The target was 5-hydroxyisourate hydrolase from Pelodiscus sinensis: PLAASSYVTTHAVNTLTGLPAFGLAVHLFRLEGPEMQRMELLKSSTGGDGHPSLFWAPEQVKAGTYKLHFDTGRYWRQLGYASFYPYVEVVFTVTEQSQRLHIPLLLGPFSYTTYRES

The starting design was a 93-residue minibinder: SDEIEITITLEGISHTVRLPGPKIVDADVLIDEDDEIVVEMTDEDDEVDTLVLFAIAAYRRARDKDSREALRAIAEELRRILRIIIRERRRRR

This is the structural model for those sequences.
Amino acid sequence: PLAASSYVTTHAVNTLTGLPAFGLAVHLFRLEGPEMQRMELLKSSTGGDGHPSLFWAPEQVKAGTYKLHFDTGRYWRQLGYASFYPYVEVVFTVTEQSQRLHIPLLLGPFSYTTYRES
Amino acid sequence: SDEIEITITLEGISHTVRLPGPKIVDADVLIDEDDEIVVEMTDEDDEVDTLVLFAIAAYRRARDKDSREALRAIAEELRRILRIIIRERRRRR
């Protein structure tokens, strides 16, 4: 599949357990225009491996500004924890030189961590 | 570059750490004699890589009476996070 050359992926790990975060809602947006209006591109949820099923669609990912939205508050609430953050958003830029971006999320009830690999 | 850029956000404060390449197989986090947080990284050849210092301590001293205890909690959290990241990279090859 050609989708592997031009797409954005993520996955989530629960730092309390060290295991994949299952059932975390993830939305991908493209931000456009002078007001950085949000255009929702993908809506998905993480599975048992912590990966959303729809983040490598066959469509070309063009250069631009994007946002991942993670519904972490709901995730923690469903597990019986209070969460310091109601949600987490990661804003990032895709350049014409970007071929594959993987932006994972490690989440705890009071912290979150992302990291970027080239 | 082979670097991993890690952004840790705890209670509204963010710090960015840069780790060298994919050869890292373990990490430990220490507090030195000057109350700075130090990251020690071990590579595939059992060599300990360059120490990375960053000053999360200043944030905690401003908020807590016992800044040493707060530093230990932050160091433990960072150690856990780094070890998860290293493990996840190895699973991806």

All structures and binding effects here were predicted by computation, not measured at the bench.

The site lay mostly on the target's β-strands. The binder's first strand paired with target residues Tyr112, Thr114 and Arg116 through backbone hydrogen bonds, and the loop after it reached target Phe84, Tyr85 and Phe110. The binder's second helix lay across the neighbouring surface, which included target Val13, Thr15, Leu106, Thr113 and Tyr115. Each mutant below was made from the baseline, meaning the best design up to that point, and compared with it.

## Mutant 1: positions 5, 12 and 89

Modeling suggested that, with p.Glu5Met, p.Gly12Ile and p.Arg89Leu, the binder lost much of its affinity. In the baseline, Glu5 on the strand formed a salt bridge with target Arg116, Gly12 in the loop made a backbone hydrogen bond to target Tyr85, and Arg89 on the helix only grazed target Glu117. The mutant had no reliable bound structure. Methionine cannot form a salt bridge, and isoleucine may have strained the loop, but no single swap could be blamed.

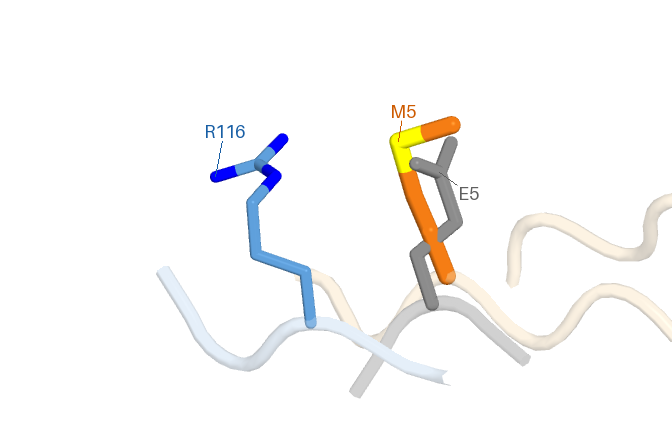
The p.Glu5Met swap beside target Arg116, with the old side chain in gray, the new one in orange and the target in blue. Only one of the repeated predictions is pictured each time, with dashes for its possible hydrogen bonds; only those that persist from model to model count as bonds in the text.

## Mutant 2: positions 1, 77 and 84

Carrying p.Ser1Leu, p.Glu77Asn and p.Ile84Val, the modelled complex appeared far less stable than the baseline. The binder's terminal Ser1 had hardly touched the target. On the helix, Glu77 had hydrogen-bonded to target Ser111, and Ile84 had rested against target Val13, Thr15, Gly18 and Leu106. Both helix swaps shortened a contacting side chain, possibly leaving gaps, although the mutant's placement was too uncertain to check.

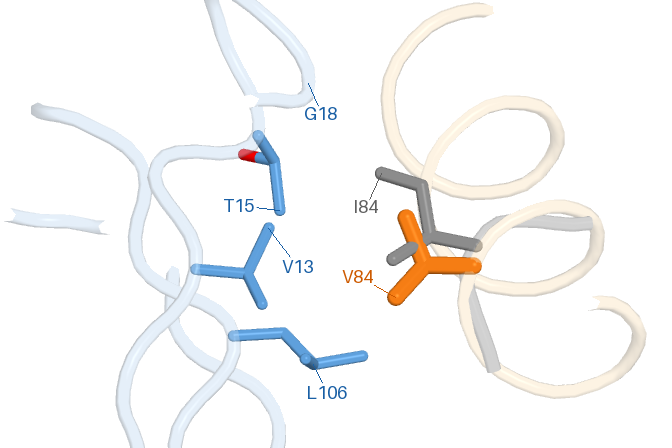
The p.Ile84Val swap among target Val13, Thr15, Gly18 and Leu106.

## Mutant 3: position 84

As a result of p.Ile84Met alone, predicted affinity fell sharply. Isoleucine had covered the patch around target Val13 and Leu106, and with methionine no convincing complex emerged. Both residues are hydrophobic and similar in volume, so the patch probably depended on shape: isoleucine is branched and compact, whereas methionine is long and flexible.

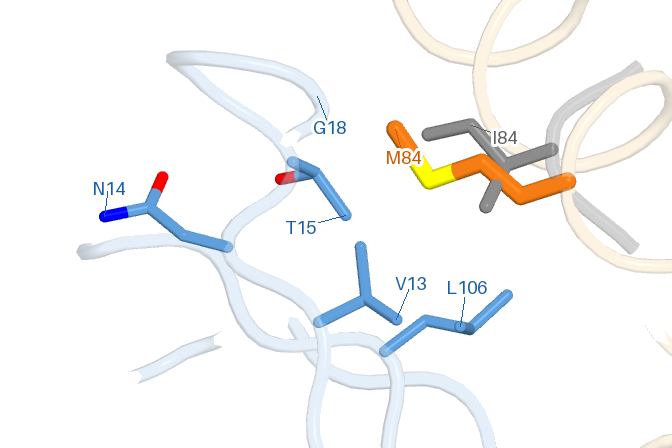
The p.Ile84Met swap with target Val13, Asn14, Thr15, Gly18 and Leu106.

## Mutant 4: positions 6, 12 and 88

Modeling indicated that p.Ile6Leu, p.Gly12Trp and p.Glu88Phe together cost the binder affinity. Ile6 on the strand had leaned on target Tyr115, Gly12 had bonded to target Tyr85, and Glu88 on the helix had brushed target His11, Val13 and Tyr115. The new contacts could not be read with confidence. Two added aromatic rings may have been hard to accommodate, but their effects were not separated from the strand swap.

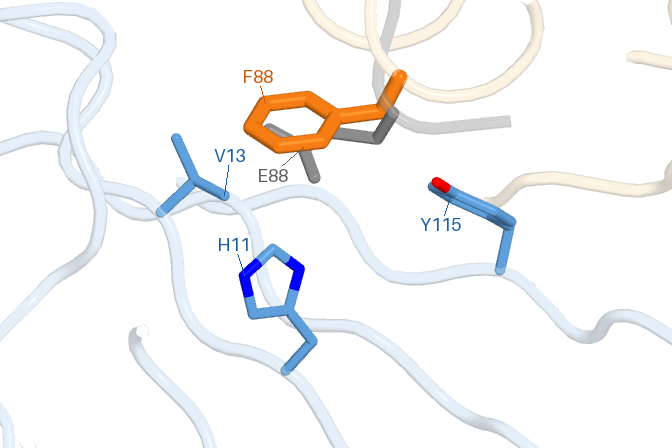
The p.Glu88Phe swap near target His11, Val13 and Tyr115.

## Mutant 5: position 84

With p.Ile84Trp, the computed complex looked much less stable than the baseline. Isoleucine's fit against target Val13, Thr15, Gly18 and Leu106 was replaced by no dependable arrangement. The indole ring was probably too bulky to let the helix sit down. Together with the methionine result, this suggested that being hydrophobic was not enough here.

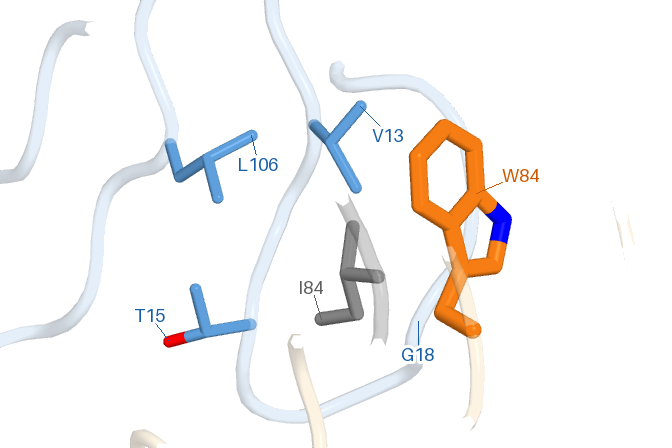
The p.Ile84Trp swap, overlaid on the baseline pose, with target Val13, Thr15, Gly18 and Leu106.

## Mutant 6: position 9

Following p.Thr9Arg, expected affinity dropped steeply. Binder Thr9 had paired with the backbone of target Tyr112 and also packed against that residue, while the mutant could not be placed reliably. Arginine can make the same backbone bonds, so the trouble presumably came from bringing a flexible, positively charged side chain into this part of the pairing.

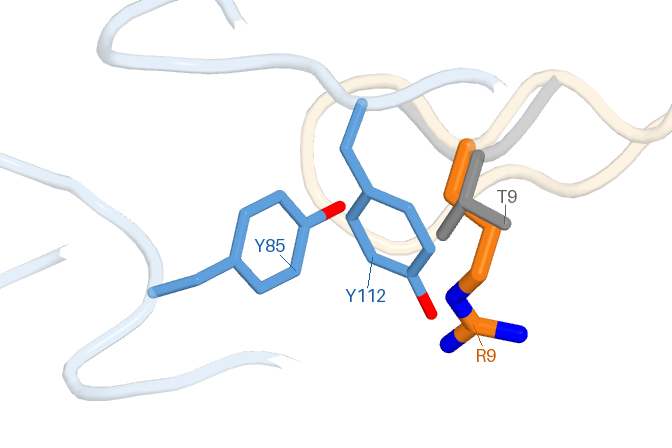
The p.Thr9Arg swap beside target Tyr85 and Tyr112.

## Mutant 7: position 88

Upon p.Glu88Arg, the binder was predicted to lose a great deal of affinity. Binder Glu88 had made only glancing contact with target His11, Val13 and Tyr115, and the mutant gave no trustworthy complex, so the contacts did not explain the loss. The charge reversal may have disturbed either the interface or the binder's own arginine-rich helix.

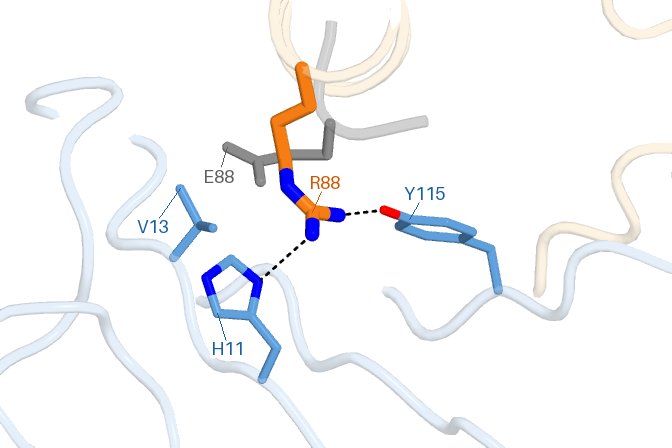
The p.Glu88Arg swap near target His11, Val13 and Tyr115.

## Mutant 8: position 7

Carrying p.Thr7Asp, the modelled complex appeared far more stable than the baseline. Binder Asp7 kept threonine's backbone pairing with target Thr114 and added a salt bridge to target Arg116. On the helix, binder Glu77 also gained a hydrogen bond to target Thr15 and packing against target Phe110 and Ser111.

Side chains two apart on a strand point the same way, so a residue paired with target Thr114 was well placed to meet target Arg116. The charge pair plausibly helped seat the whole binder. This mutant became the baseline.

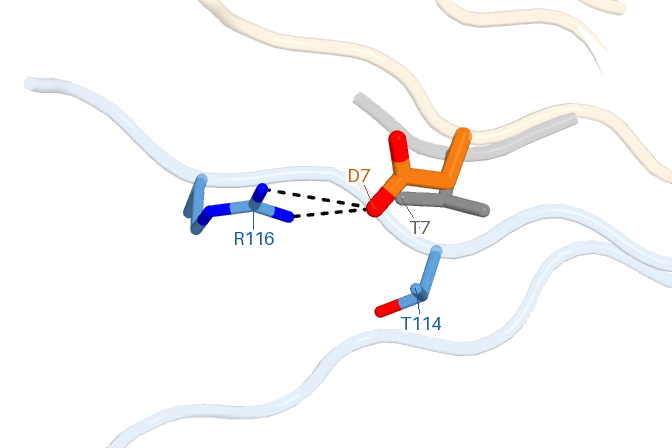
The p.Thr7Asp swap with target Thr114 and Arg116.

## Mutant 9: positions 10, 11 and 85

As a result of p.Leu10Val, p.Glu11Val and p.Ile85Phe, computed affinity decreased greatly. Binder Leu10 had lain against target Phe110 and Ser111. Glu11 in the binder's loop had touched target Phe84 and Phe110, with backbone hydrogen bonds to target Tyr85 and Phe110, and Ile85 on the helix had contacted target Leu106 and Tyr115. No clear binding mode remained. Lost reach at the valines and crowding by the phenylalanine were both possible causes.

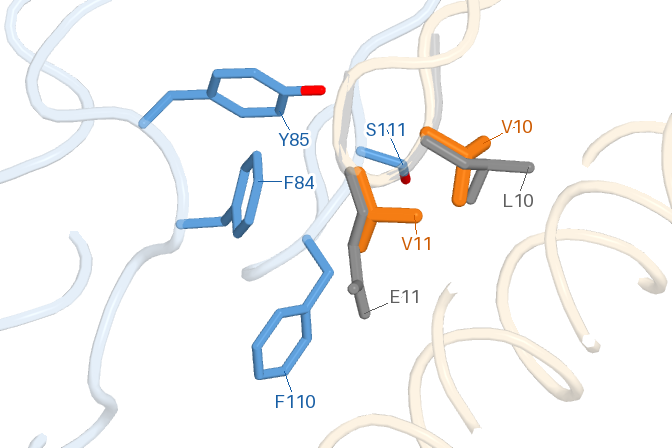
The p.Glu11Val and p.Leu10Val swaps with target Phe84, Tyr85, Phe110 and Ser111.

## Mutant 10: positions 77, 85 and 92

Modeling suggested that, with p.Glu77Leu, p.Ile85Leu and p.Arg92Glu, the binder suffered a large loss of affinity. All three sat on the second helix. Leucine could not reproduce Glu77's side-chain hydrogen bonds to target Thr15 and Ser111, the branching changed at position 85 beside target Leu106 and Tyr115, and the charge flipped where Arg92 had bonded to target His102. The resulting complex was too uncertain to show which mattered.

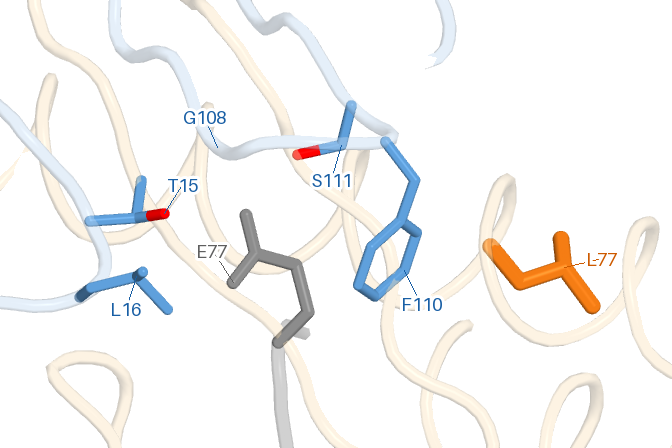
The p.Glu77Leu swap, overlaid on the baseline pose, with target Thr15, Leu16, Gly108, Phe110 and Ser111.

## Mutant 11: positions 3, 9 and 10

With p.Glu3Asp, p.Thr9Asn and p.Leu10Ile, the predicted complex appeared more stable than the baseline. Binder Asn9 kept the pairing and packing with target Tyr112, and its side chain added a hydrogen bond to that residue's backbone. Binder Ile10 met target Phe110 and Ser111, as leucine had.

Some contacts disappeared: the backbone bonds from binder position 3 to target Ser118 and from binder Glu5 to target Arg116, and the packing of binder Ile8 against target Thr113. The new hydrogen bond and isoleucine's preference for strands may have outweighed these losses, though no swap was tested alone. All three were carried forward.

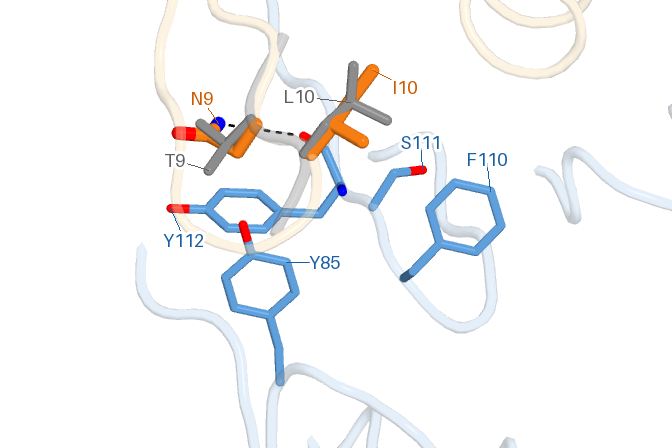
The p.Thr9Asn and p.Leu10Ile swaps with target Tyr85, Phe110, Ser111 and Tyr112.

## Mutant 12: positions 4, 8 and 9

After p.Ile4Ser, p.Ile8Tyr and p.Asn9Thr, predicted affinity fell a long way. Along the binder's strand, serine removed the hydrophobic group that had met target Tyr115, tyrosine added bulk where Ile8 had just skimmed target Tyr112 and Thr113, and threonine took away the amide bonded to target Tyr112. No credible bound structure emerged. Earlier baselines had docked with Thr9, so the other two swaps were the likelier suspects.

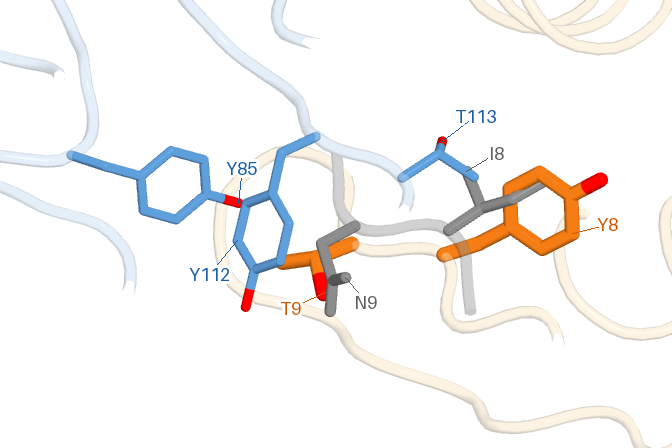
The p.Asn9Thr and p.Ile8Tyr swaps with target Tyr85, Tyr112 and Thr113.

## Mutant 13: positions 2, 5 and 23

Modeling suggested that the binder with p.Asp2Arg, p.Glu5Asp and p.Lys23Arg retained about the same affinity. Loop positions 2 and 23 had lacked any lasting target contact, and of the two new arginines only Arg2 even grazed the target, at Ser118. Binder position 5 stayed at the fringe of target Thr114, Tyr115 and Arg116. The swaps were not kept.

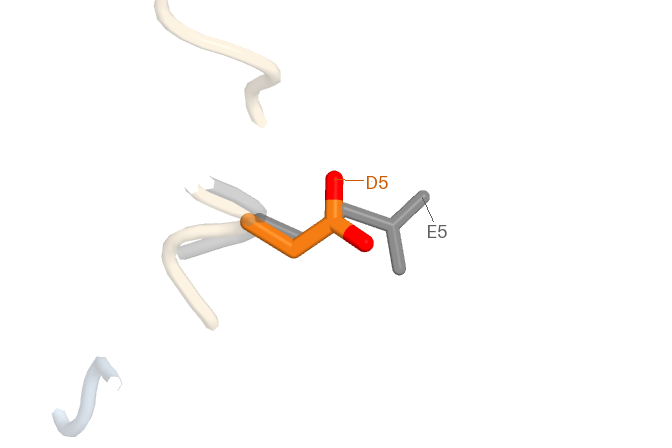
The p.Glu5Asp swap, with no target residue close enough to be drawn.

## Mutant 14: position 5

Carrying only p.Glu5Asp, the modelled complex appeared about as stable as the baseline. Either acid made just light contact with target Thr114, Tyr115 and Arg116, so shortening the side chain while preserving its charge apparently gave up little. The baseline kept Glu5.

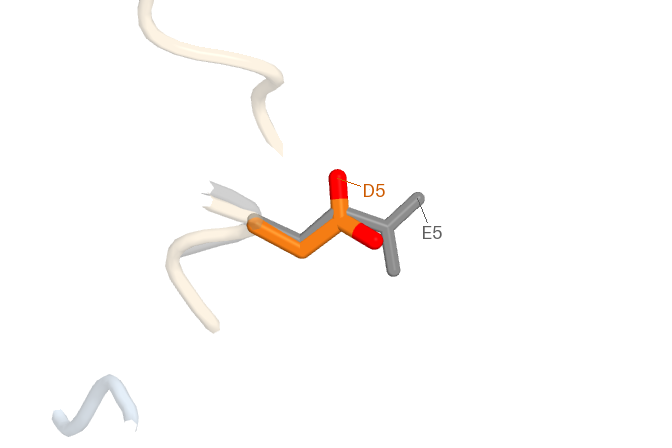
The p.Glu5Asp swap on its own, with no target residue within drawing range.

## Mutant 15: position 2

With p.Asp2Arg alone, predicted affinity held. Neither side chain engaged the target consistently, which probably explained why this loop tolerated a charge reversal. Binder Glu5 regained its backbone bond to target Arg116 without evident benefit, and the baseline stayed as it was.

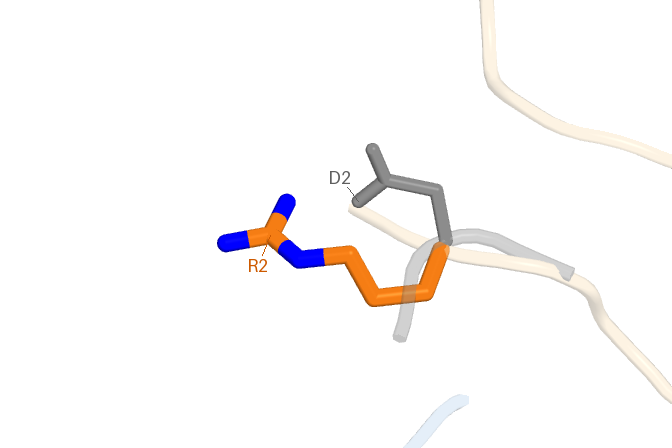
The p.Asp2Arg swap, with no target residue near enough to show.

## Mutant 16: position 9

Upon p.Asn9Tyr, the binder was predicted to keep roughly its previous affinity. Tyrosine preserved the backbone pairing and packing with target Tyr112 but lacked asparagine's extra hydrogen bond. Backbone bonds from binder Asp3 to target Ser118 and from binder Glu5 to target Arg116 appeared, perhaps compensating. The tolerance of so large a residue suggested that size alone had not been arginine's problem here. Asn9 remained in the baseline.

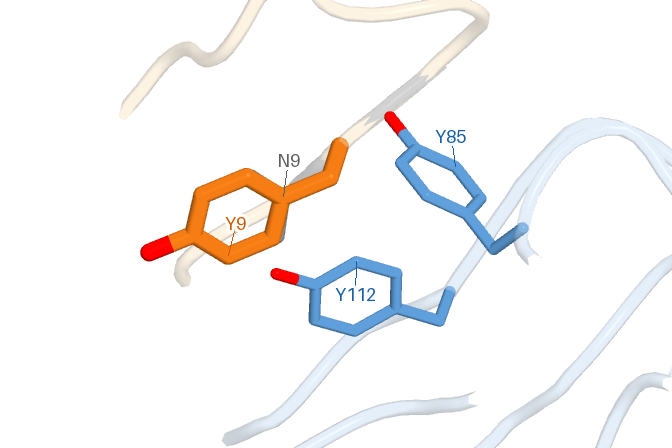
The p.Asn9Tyr swap beside target Tyr85 and Tyr112.

## Mutant 17: position 73

With p.Ala73Phe, the computed complex looked about as stable as the baseline. Alanine on the second helix had scarcely reached target Phe110, whereas the new ring packed against it. However, binder Ile10 and Glu77 lost their own packing with that residue, and binder Arg80 lost a hydrogen bond to the backbone of target Thr15. The swap seemed to trade one set of contacts for another, and it was not adopted.

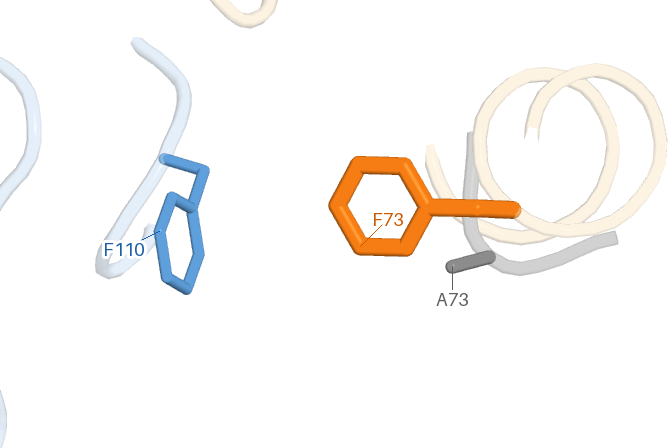
The p.Ala73Phe swap next to target Phe110.

## Mutant 18: position 84

As a result of p.Ile84Lys, expected affinity decreased sharply. Binder Ile84 had been seated against target Val13, Thr15 and Leu106, and the lysine mutant found no well-defined position. Lysine lacks isoleucine's branching and would put a charge against a largely nonpolar patch, and both were likely costs.

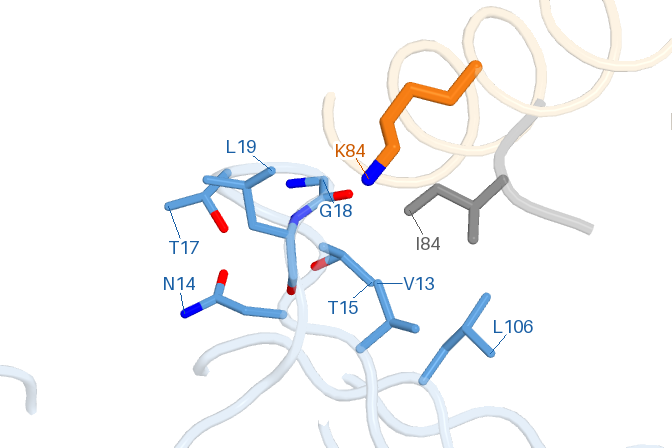
The p.Ile84Lys swap, overlaid on the baseline pose, with target residues including Val13, Thr15, Gly18 and Leu106.

## Mutant 19: positions 5, 87 and 88

Modeling suggested that, with p.Glu5Arg, p.Arg87Tyr and p.Glu88Lys, the binder lost much of its affinity. Arg87 on the helix had hydrogen-bonded to the backbone of target Gly18, while both glutamates had been marginal contacts. The mutant's own contacts were uncertain. A positive charge at position 88 echoed p.Glu88Arg, but removing Arg87 or placing binder Arg5 near target Arg116 could also have contributed.

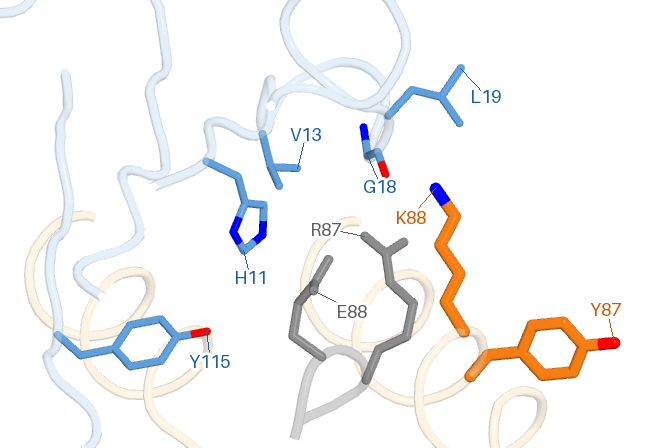
The p.Glu88Lys and p.Arg87Tyr swaps, overlaid on the baseline pose, with target His11, Val13, Gly18, Leu19 and Tyr115.

## What the predictions favored

The best design was mutant 11, which carried p.Glu3Asp, p.Thr7Asp, p.Thr9Asn and p.Leu10Ile. Its interface was modelled with confidence, and it was predicted to bind far better than the start.

Its sequence was: SDDIEIDINIEGISHTVRLPGPKIVDADVLIDEDDEIVVEMTDEDDEVDTLVLFAIAAYRRARDKDSREALRAIAEELRRILRIIIRERRRRR

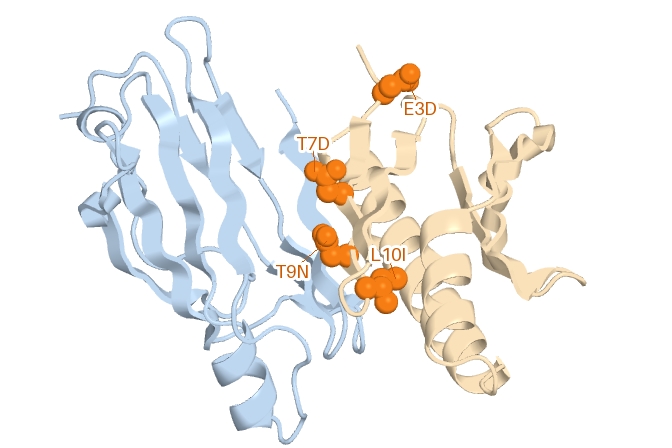
The whole final complex, with the target in pale blue, the binder in pale orange and the side chains that differ from the start as orange spheres.

The predictions favored a binder strand and loop paired with the target's backbone from Phe110 to Thr114. Aspartate at binder position 7 was the only gain traced to a single swap, although its salt bridge to target Arg116 was not among the final design's steady contacts. Position 9 suited a neutral residue, asparagine or tyrosine. Binder Ile4 and Ile10 supplied hydrophobic contact with target Tyr115 and Phe110 respectively, and the backbones of binder Glu11 and Gly12 held target Tyr85.

On the helix, the favored arrangement put compact, branched side chains in the middle: Ile81 on target Thr113, Ile84 on target Val13, Thr15 and Leu106, and Ile85 on target Leu106 and Tyr115. Long polar residues surrounded them, with Glu77 bonded to target Thr15 and Ser111, Arg80 and Arg87 to the backbones of target Thr15 and Gly18, and Arg92 paired with target Glu117.

The clearest things to avoid were methionine, tryptophan or lysine at binder position 84, and arginine at 9 or 88. Bulky residues at 12 fared poorly too, though they were only tried alongside other swaps. Arginine at 2, aspartate at 5 and phenylalanine at 73 were tolerated but brought no predicted gain.